Researcher: The target is a DUF3263 domain-containing protein from Rhodococcus, possibly just one domain of it: MPDIDHSMITFAKRWSPYGGGDEYILPEFGITPMLFYQRLHTTLERKFVEGLDLTTRLSLREFCARKLARNTVRVE

The starting antibody Fv, with its heavy (H:) and light (L:) chains each numbered sequentially: VH: EVQLVESGGGLVQPGGSLRLSCAASGFTSSNPYTHWVRQAPGKGLEWVAYINPNAGTIYYADSVKGRFTISADTSKNTAYLQMNSLRAEDTAVYYCARKNPPLFDPAMAYWGQGTLVTVSS VL: DIQMTQSPSSLSASVGDRVTITCRASQSIDDELAWYQQKPGKAPKLLIYSTDSLDSGVPSRFSGSRSGTDFTLTISSLQPEDFATYYCQQYGTMPLTFGQGTKVEIK

Every structure and binding change here is a computational prediction, not an observation.

What happens with L:S50G in CDR-L2 together with L:G92Y in CDR-L3?

Modeller: Predicted affinity decreases sharply. L:Ser50 hydrogen-bonds to target Arg14, and L:Gly92 grazes target Pro17. Glycine removes the hydroxyl, while tyrosine adds a large ring where there may be little room. The mutant has no reliable binding pose, so neither explanation can be checked.

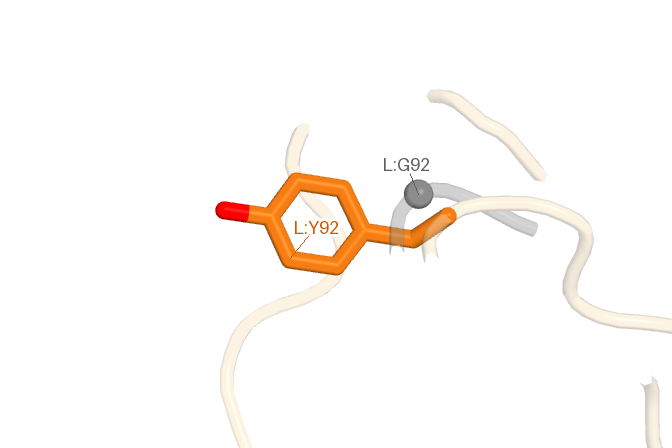
Close-up of L:G92Y, with the old side chain gray and the new one orange; target residues are blue in these views, but none is close enough to draw here. Throughout, dashed lines are the polar contacts of just the one model drawn; the discussion ignores those that don't recur across predictions.

Researcher: And L:D30L alone, in CDR-L1?

Modeller: There is a large decrease in predicted affinity. L:Asp30 forms a salt bridge with target Lys13, which leucine, similar in size but uncharged, cannot make. The mutant's pose is uncertain, but this single mutation suggests that the charge pair matters.

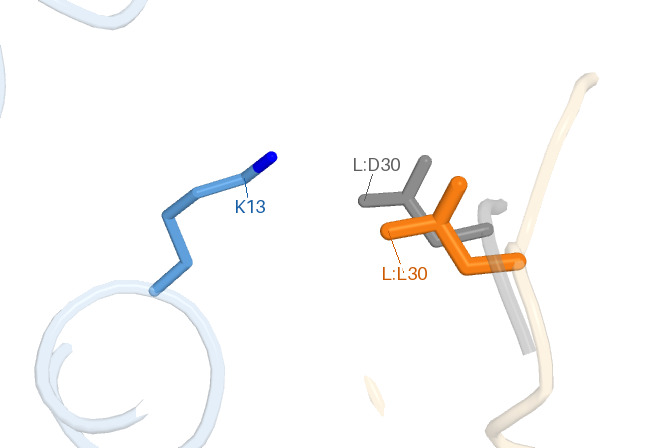
L:D30L beside target Lys13.

Researcher: What about H:N31M in CDR-H1 with L:L96W in CDR-L3?

Modeller: Predicted affinity decreases. H:Asn31 hydrogen-bonds to target Tyr24, and methionine is a poor substitute for its amide. L:Leu96 only brushes target Tyr18, but tryptophan could crowd that ring. No dependable pose emerges, and either mutation could be responsible.

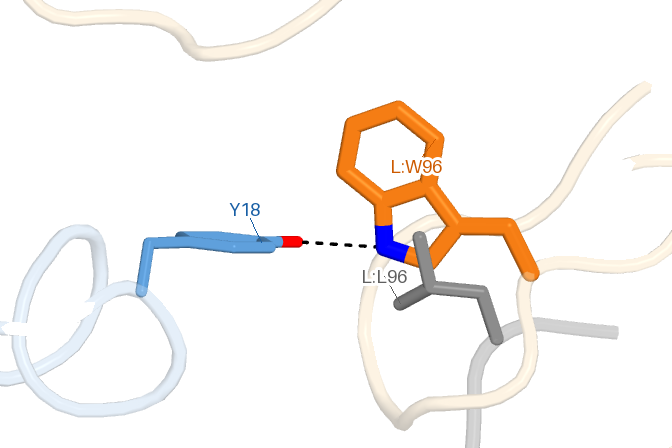
L:L96W beside target Tyr18.

Researcher: How does H:N100Q, in CDR-H3, compare?

Modeller: Predicted affinity is essentially unchanged, so the starting design remains the running best. H:Asn100 has only marginal contact with target Tyr24, and the longer glutamine finds no lasting partner. H:Tyr33 gains packing against Tyr24, while H:Pro101 loses its backbone hydrogen bond to that residue and L:Met94 leaves target Pro17. These changes may roughly cancel.

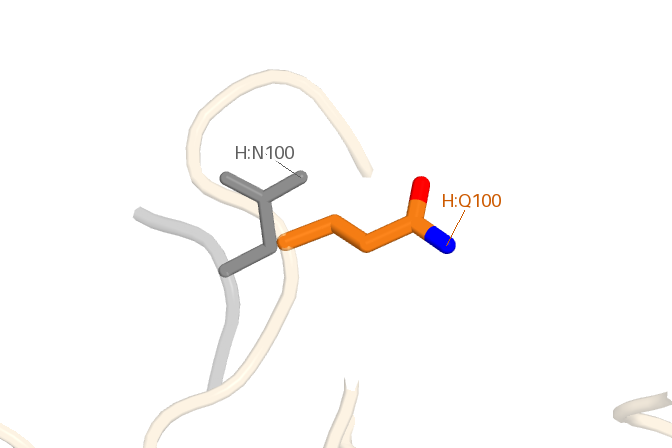
H:N100Q, with no target residue near enough to show.

Researcher: What comes of H:N52P in CDR-H2 plus H:P106F in CDR-H3?

Modeller: The pair decreases predicted affinity. H:Asn52 hydrogen-bonds to the backbone of target Tyr18, and H:Pro106 nestles against target Arg14, Trp15 and Tyr18. Proline at 52 cannot donate a hydrogen bond, and phenylalanine at 106 may be too bulky. Both mutations could also reshape their loops, though the pose is too uncertain to tell.

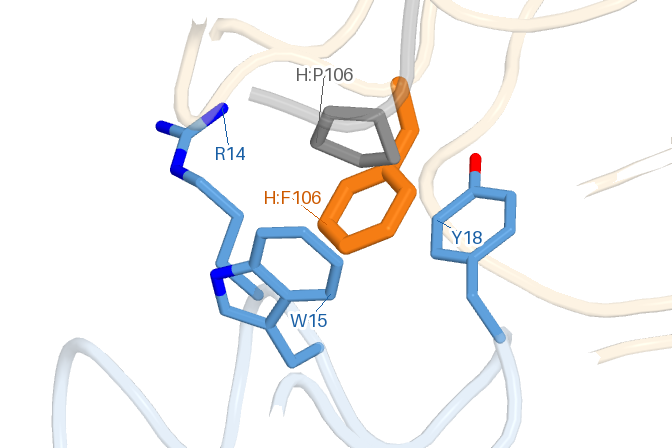
H:P106F among target Arg14, Trp15 and Tyr18.

Researcher: Suppose we combine H:N31K and H:N52M.

Modeller: Predicted affinity decreases steeply. The two asparagines hydrogen-bond to target Tyr24 and the target Tyr18 backbone, respectively, and both give way to longer, more flexible side chains. The mutant cannot be placed with confidence. Short polar groups may suit these sites, but neither position has been changed alone.

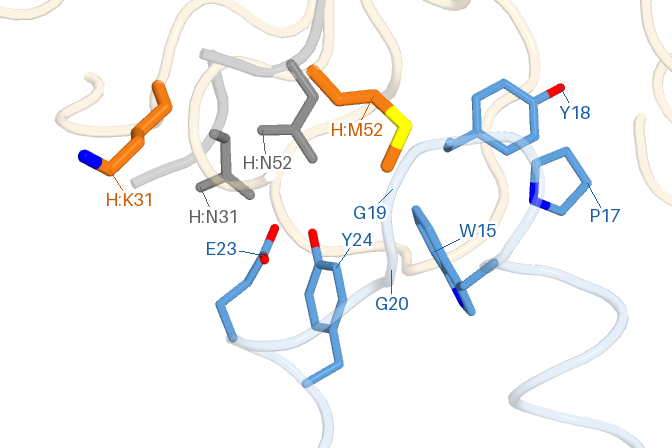
H:N31K and H:N52M laid onto the earlier design's pose, near target residues including Tyr18, Gly19, Glu23 and Tyr24.

Researcher: What does H:K99I do in CDR-H3?

Modeller: It increases predicted affinity, and this mutant becomes the running best. H:Lys99 lies against target Trp15 and Tyr24 and hydrogen-bonds to the latter. Isoleucine gives up the bond but keeps contact with both rings, probably without the cost of partly burying a charge.

Elsewhere, H:Ser30 and H:Pro32 settle against target Glu23, and the H:Ser30 backbone bonds to Tyr24. The backbone hydrogen bonds from H:Ala55 to target Arg70 and from H:Pro101 to Tyr24 disappear, as does the contact of L:Met94 with target Pro17.

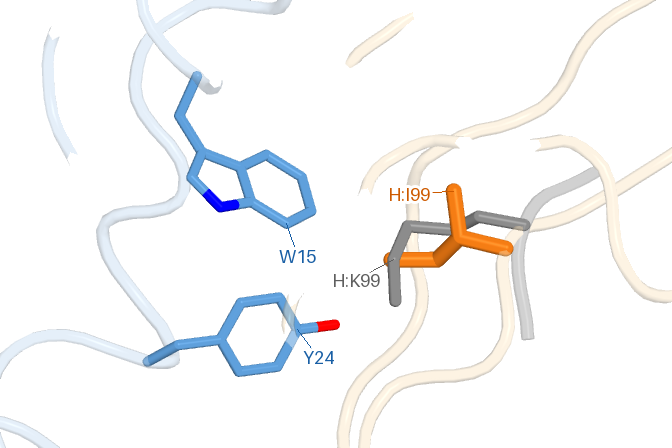
H:K99I beside target Trp15 and Tyr24.

Researcher: On that background, what about H:Y50N and H:A55K, both in CDR-H2?

Modeller: Predicted affinity decreases by a wide margin. H:Tyr50 rests against target Tyr18 and hydrogen-bonds to its backbone, and asparagine has neither the ring nor the reach. H:Ala55 sits against target Gly19, where lysine may not fit. With no trustworthy pose, the two effects cannot be separated.

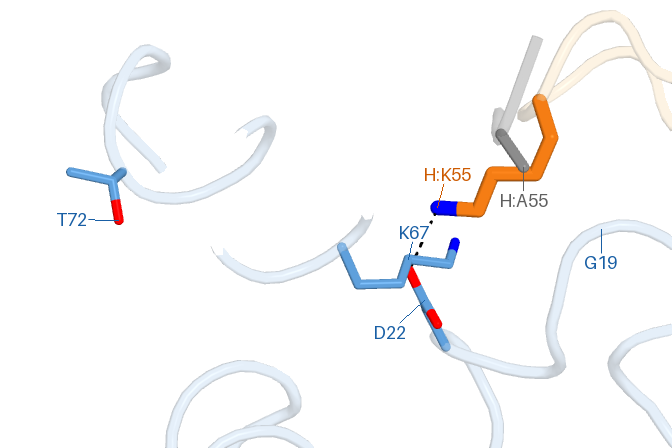
H:A55K near target Gly19, Asp22, Lys67 and Thr72.

Researcher: And H:Y33G in CDR-H1 with H:D105S in CDR-H3?

Modeller: The decrease in predicted affinity is large. H:Tyr33 contacts target Trp15, Gly21, Glu23 and Tyr24, with a hydrogen bond to Glu23, and glycine keeps none of this. Serine at 105 trades a salt bridge with target Arg14 for a faint touch on Trp15. The pose shifts, and H:Ser30, H:Pro32 and H:Asn54 all lose hold of Glu23. The missing ring is a plausible cause, although this pair does not isolate it.

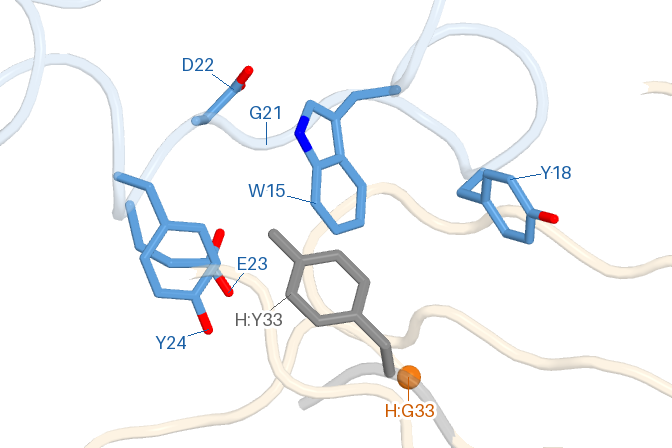
H:Y33G with target residues including Trp15, Gly21, Glu23 and Tyr24.

Researcher: How do H:T57V in CDR-H2 and H:L103N in CDR-H3 fare?

Modeller: Together they increase predicted affinity, and both carry into the new running best. H:Thr57 lies against target Gly19, whereas valine, with a methyl replacing the hydroxyl, only skims Gly19 and Pro17. Neither leucine nor asparagine at 103 has sustained contact with the target. H:Ala55 regains its backbone bond to target Arg70, but L:Glu32 loses a salt bridge to target Arg14. The contacts do not clearly explain the gain.

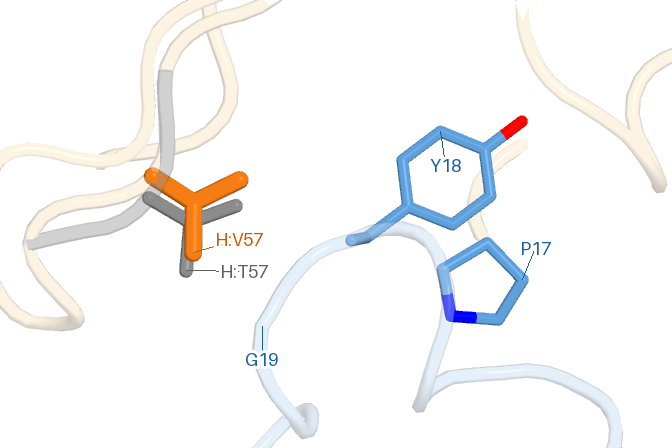
H:T57V near target Pro17, Tyr18 and Gly19.

Researcher: What if H:F104R is paired with H:D105S in CDR-H3?

Modeller: Predicted affinity increases, and the running best takes on both mutations. H:Phe104 lies against target Tyr24 and Pro27. Arginine keeps the Tyr24 contact and adds a salt bridge to target Glu28, which suits a site with a ring beside an acid. H:Ser105 again gives up the bridge to target Arg14 and just brushes Trp15.

H:Tyr33 gains contact with target Gly20, and the H:Pro101 backbone bond to Tyr24 returns, while H:Ser30 and H:Pro32 lose their recently gained contacts. Neither mutation can claim sole credit, but serine at 105 is evidently tolerated here, which points toward H:Y33G in the earlier decrease.

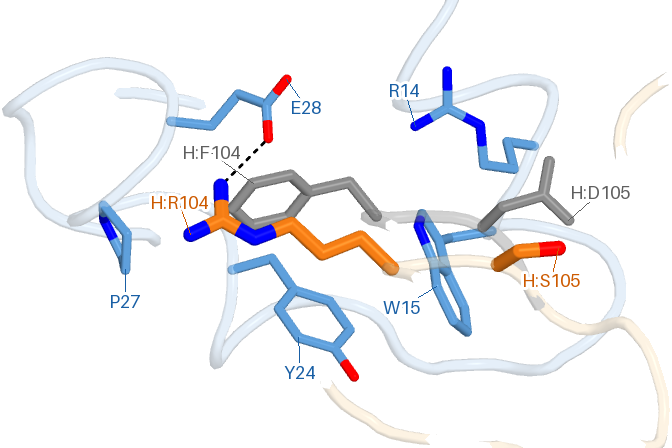
H:F104R and H:D105S with target Arg14, Trp15, Tyr24, Pro27 and Glu28.

Researcher: What about H:R104K on its own?

Modeller: Predicted affinity decreases. Like arginine, lysine contacts target Tyr24 and pairs with Glu28, so the visible losses lie elsewhere. H:Tyr33 loses its contact with target Gly20 and its bond to the Gly21 backbone, and L:Asp30 loses its bridge to target Lys13, although H:Val57 moves against target Gly19. Arginine's broad, flat guanidinium group may hold the whole interface in a better position.

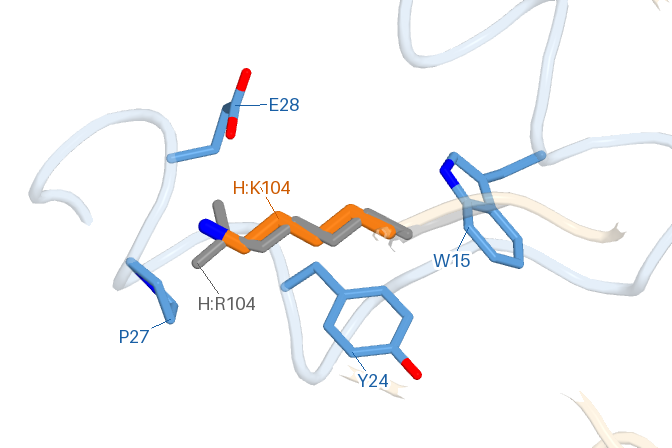
H:R104K near target Trp15, Tyr24, Pro27 and Glu28.

Researcher: And H:Y33P together with H:R104K?

Modeller: Here predicted affinity decreases greatly against the running best. Proline loses the tyrosine's packing against target Trp15 and Gly20, and its hydrogen bonds to Glu23 and the Gly21 backbone. H:Lys104 still pairs with target Glu28 but leaves Tyr24, as does the H:Pro101 backbone. H:Val57 again gains contact with target Gly19. Since H:R104K alone costs less, replacing H:Tyr33 probably accounts for the extra loss.

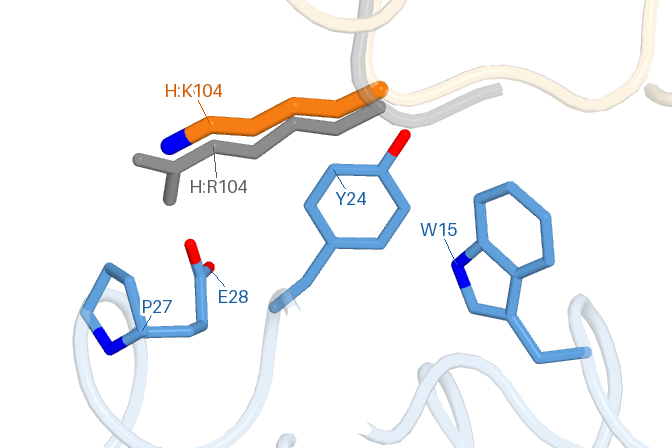
H:R104K in this double mutant, with target Trp15, Tyr24, Pro27 and Glu28.

Researcher: What is the effect of H:Y50E with L:D30S?

Modeller: A large decrease in predicted affinity follows. Glutamate puts a charge where H:Tyr50 provides a ring against target Tyr18 and a bond to its backbone. Serine cannot replace the salt bridge from L:Asp30 to target Lys13. The pose is unresolved and either mutation may contribute, consistent with the earlier decreases involving these positions.

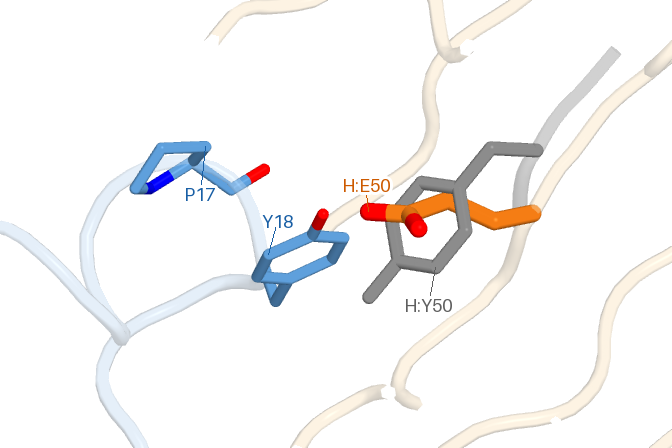
H:Y50E near target Pro17 and Tyr18.

Researcher: How about H:P101V in CDR-H3 and L:M94D in CDR-L3?

Modeller: They decrease predicted affinity severely. H:Pro101 bonds to target Tyr24 through its backbone, which valine might hold less rigidly. L:Met94 leans against target Tyr18, and aspartate would replace that nonpolar surface with a charge. Both explanations are tentative, because no convincing pose is found.

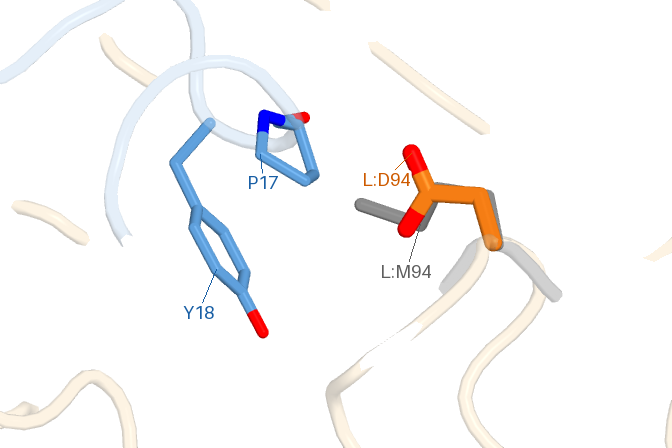
L:M94D near target Pro17 and Tyr18.

Researcher: What happens with H:I99G?

Modeller: Predicted affinity decreases sharply. In the running best, H:Ile99 touches target Trp15 and Tyr24 only lightly, and glycine loses even that. H:Tyr33 also loses its contacts with target Gly20 and Gly21, and H:Pro101 its bond to Tyr24, while H:Val57 gains contact with target Gly19. Isoleucine probably supports the surrounding loops, whereas glycine leaves a gap and adds flexibility.

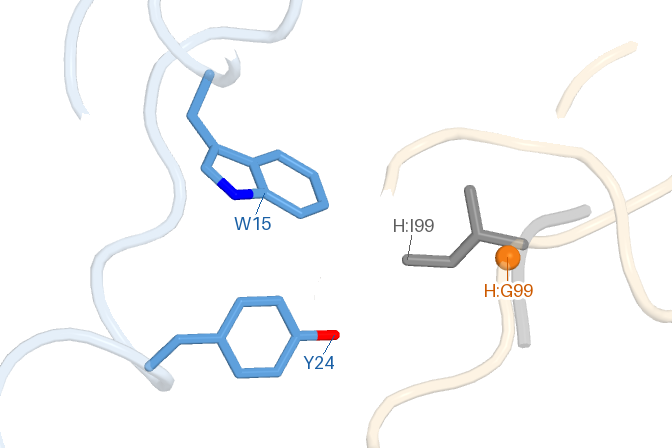
H:I99G beside target Trp15 and Tyr24.

Researcher: Which design is best overall?

Modeller: The one carrying H:T57V, H:K99I, H:L103N, H:F104R and H:D105S. Its interface is confidently modelled, and its predicted affinity shows a large increase over the start.

Its sequence is: VH: EVQLVESGGGLVQPGGSLRLSCAASGFTSSNPYTHWVRQAPGKGLEWVAYINPNAGVIYYADSVKGRFTISADTSKNTAYLQMNSLRAEDTAVYYCARINPPNRSPAMAYWGQGTLVTVSS VL: DIQMTQSPSSLSASVGDRVTITCRASQSIDDELAWYQQKPGKAPKLLIYSTDSLDSGVPSRFSGSRSGTDFTLTISSLQPEDFATYYCQQYGTMPLTFGQGTKVEIK

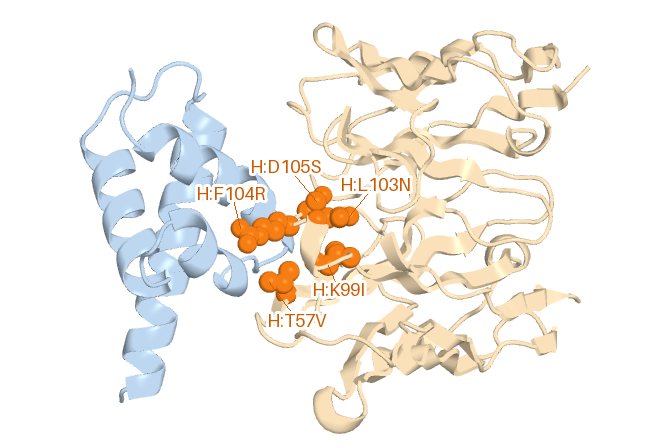
The whole final complex, with the target pale blue, the binder pale orange and the side chains that differ from the start as orange spheres.

Researcher: So what does this target want from a binder?

Modeller: The predictions favor close packing around target Trp15, Tyr18 and Tyr24, flanked by matched charges. Single mutations give the clearest evidence: an acidic L:Asp30 facing target Lys13, nonpolar H:Ile99 rather than lysine or glycine, and H:Arg104 rather than lysine beside target Tyr24 and Glu28. H:Tyr33 is also well supported, with a ring for target Trp15 and hydrogen bonds to Gly21 and Glu23.

Paired mutations suggest, less firmly, keeping the group around target Tyr18: aromatic H:Tyr50, the short amide of H:Asn52, compact H:Pro106 and nonpolar L:Met94. The L:Tyr91 backbone also bonds there. Small H:Ala55 and rigid H:Pro101 seem worth keeping for their backbone bonds to target Arg70 and Tyr24, while the salt bridge from H:Asp105 to target Arg14 appears dispensable.

The predictions argue against stripping away either heavy-chain tyrosine ring at 33 or 50, removing the charge opposite target Lys13, hollowing out heavy position 99, or placing new charges or bulky groups against target Tyr18.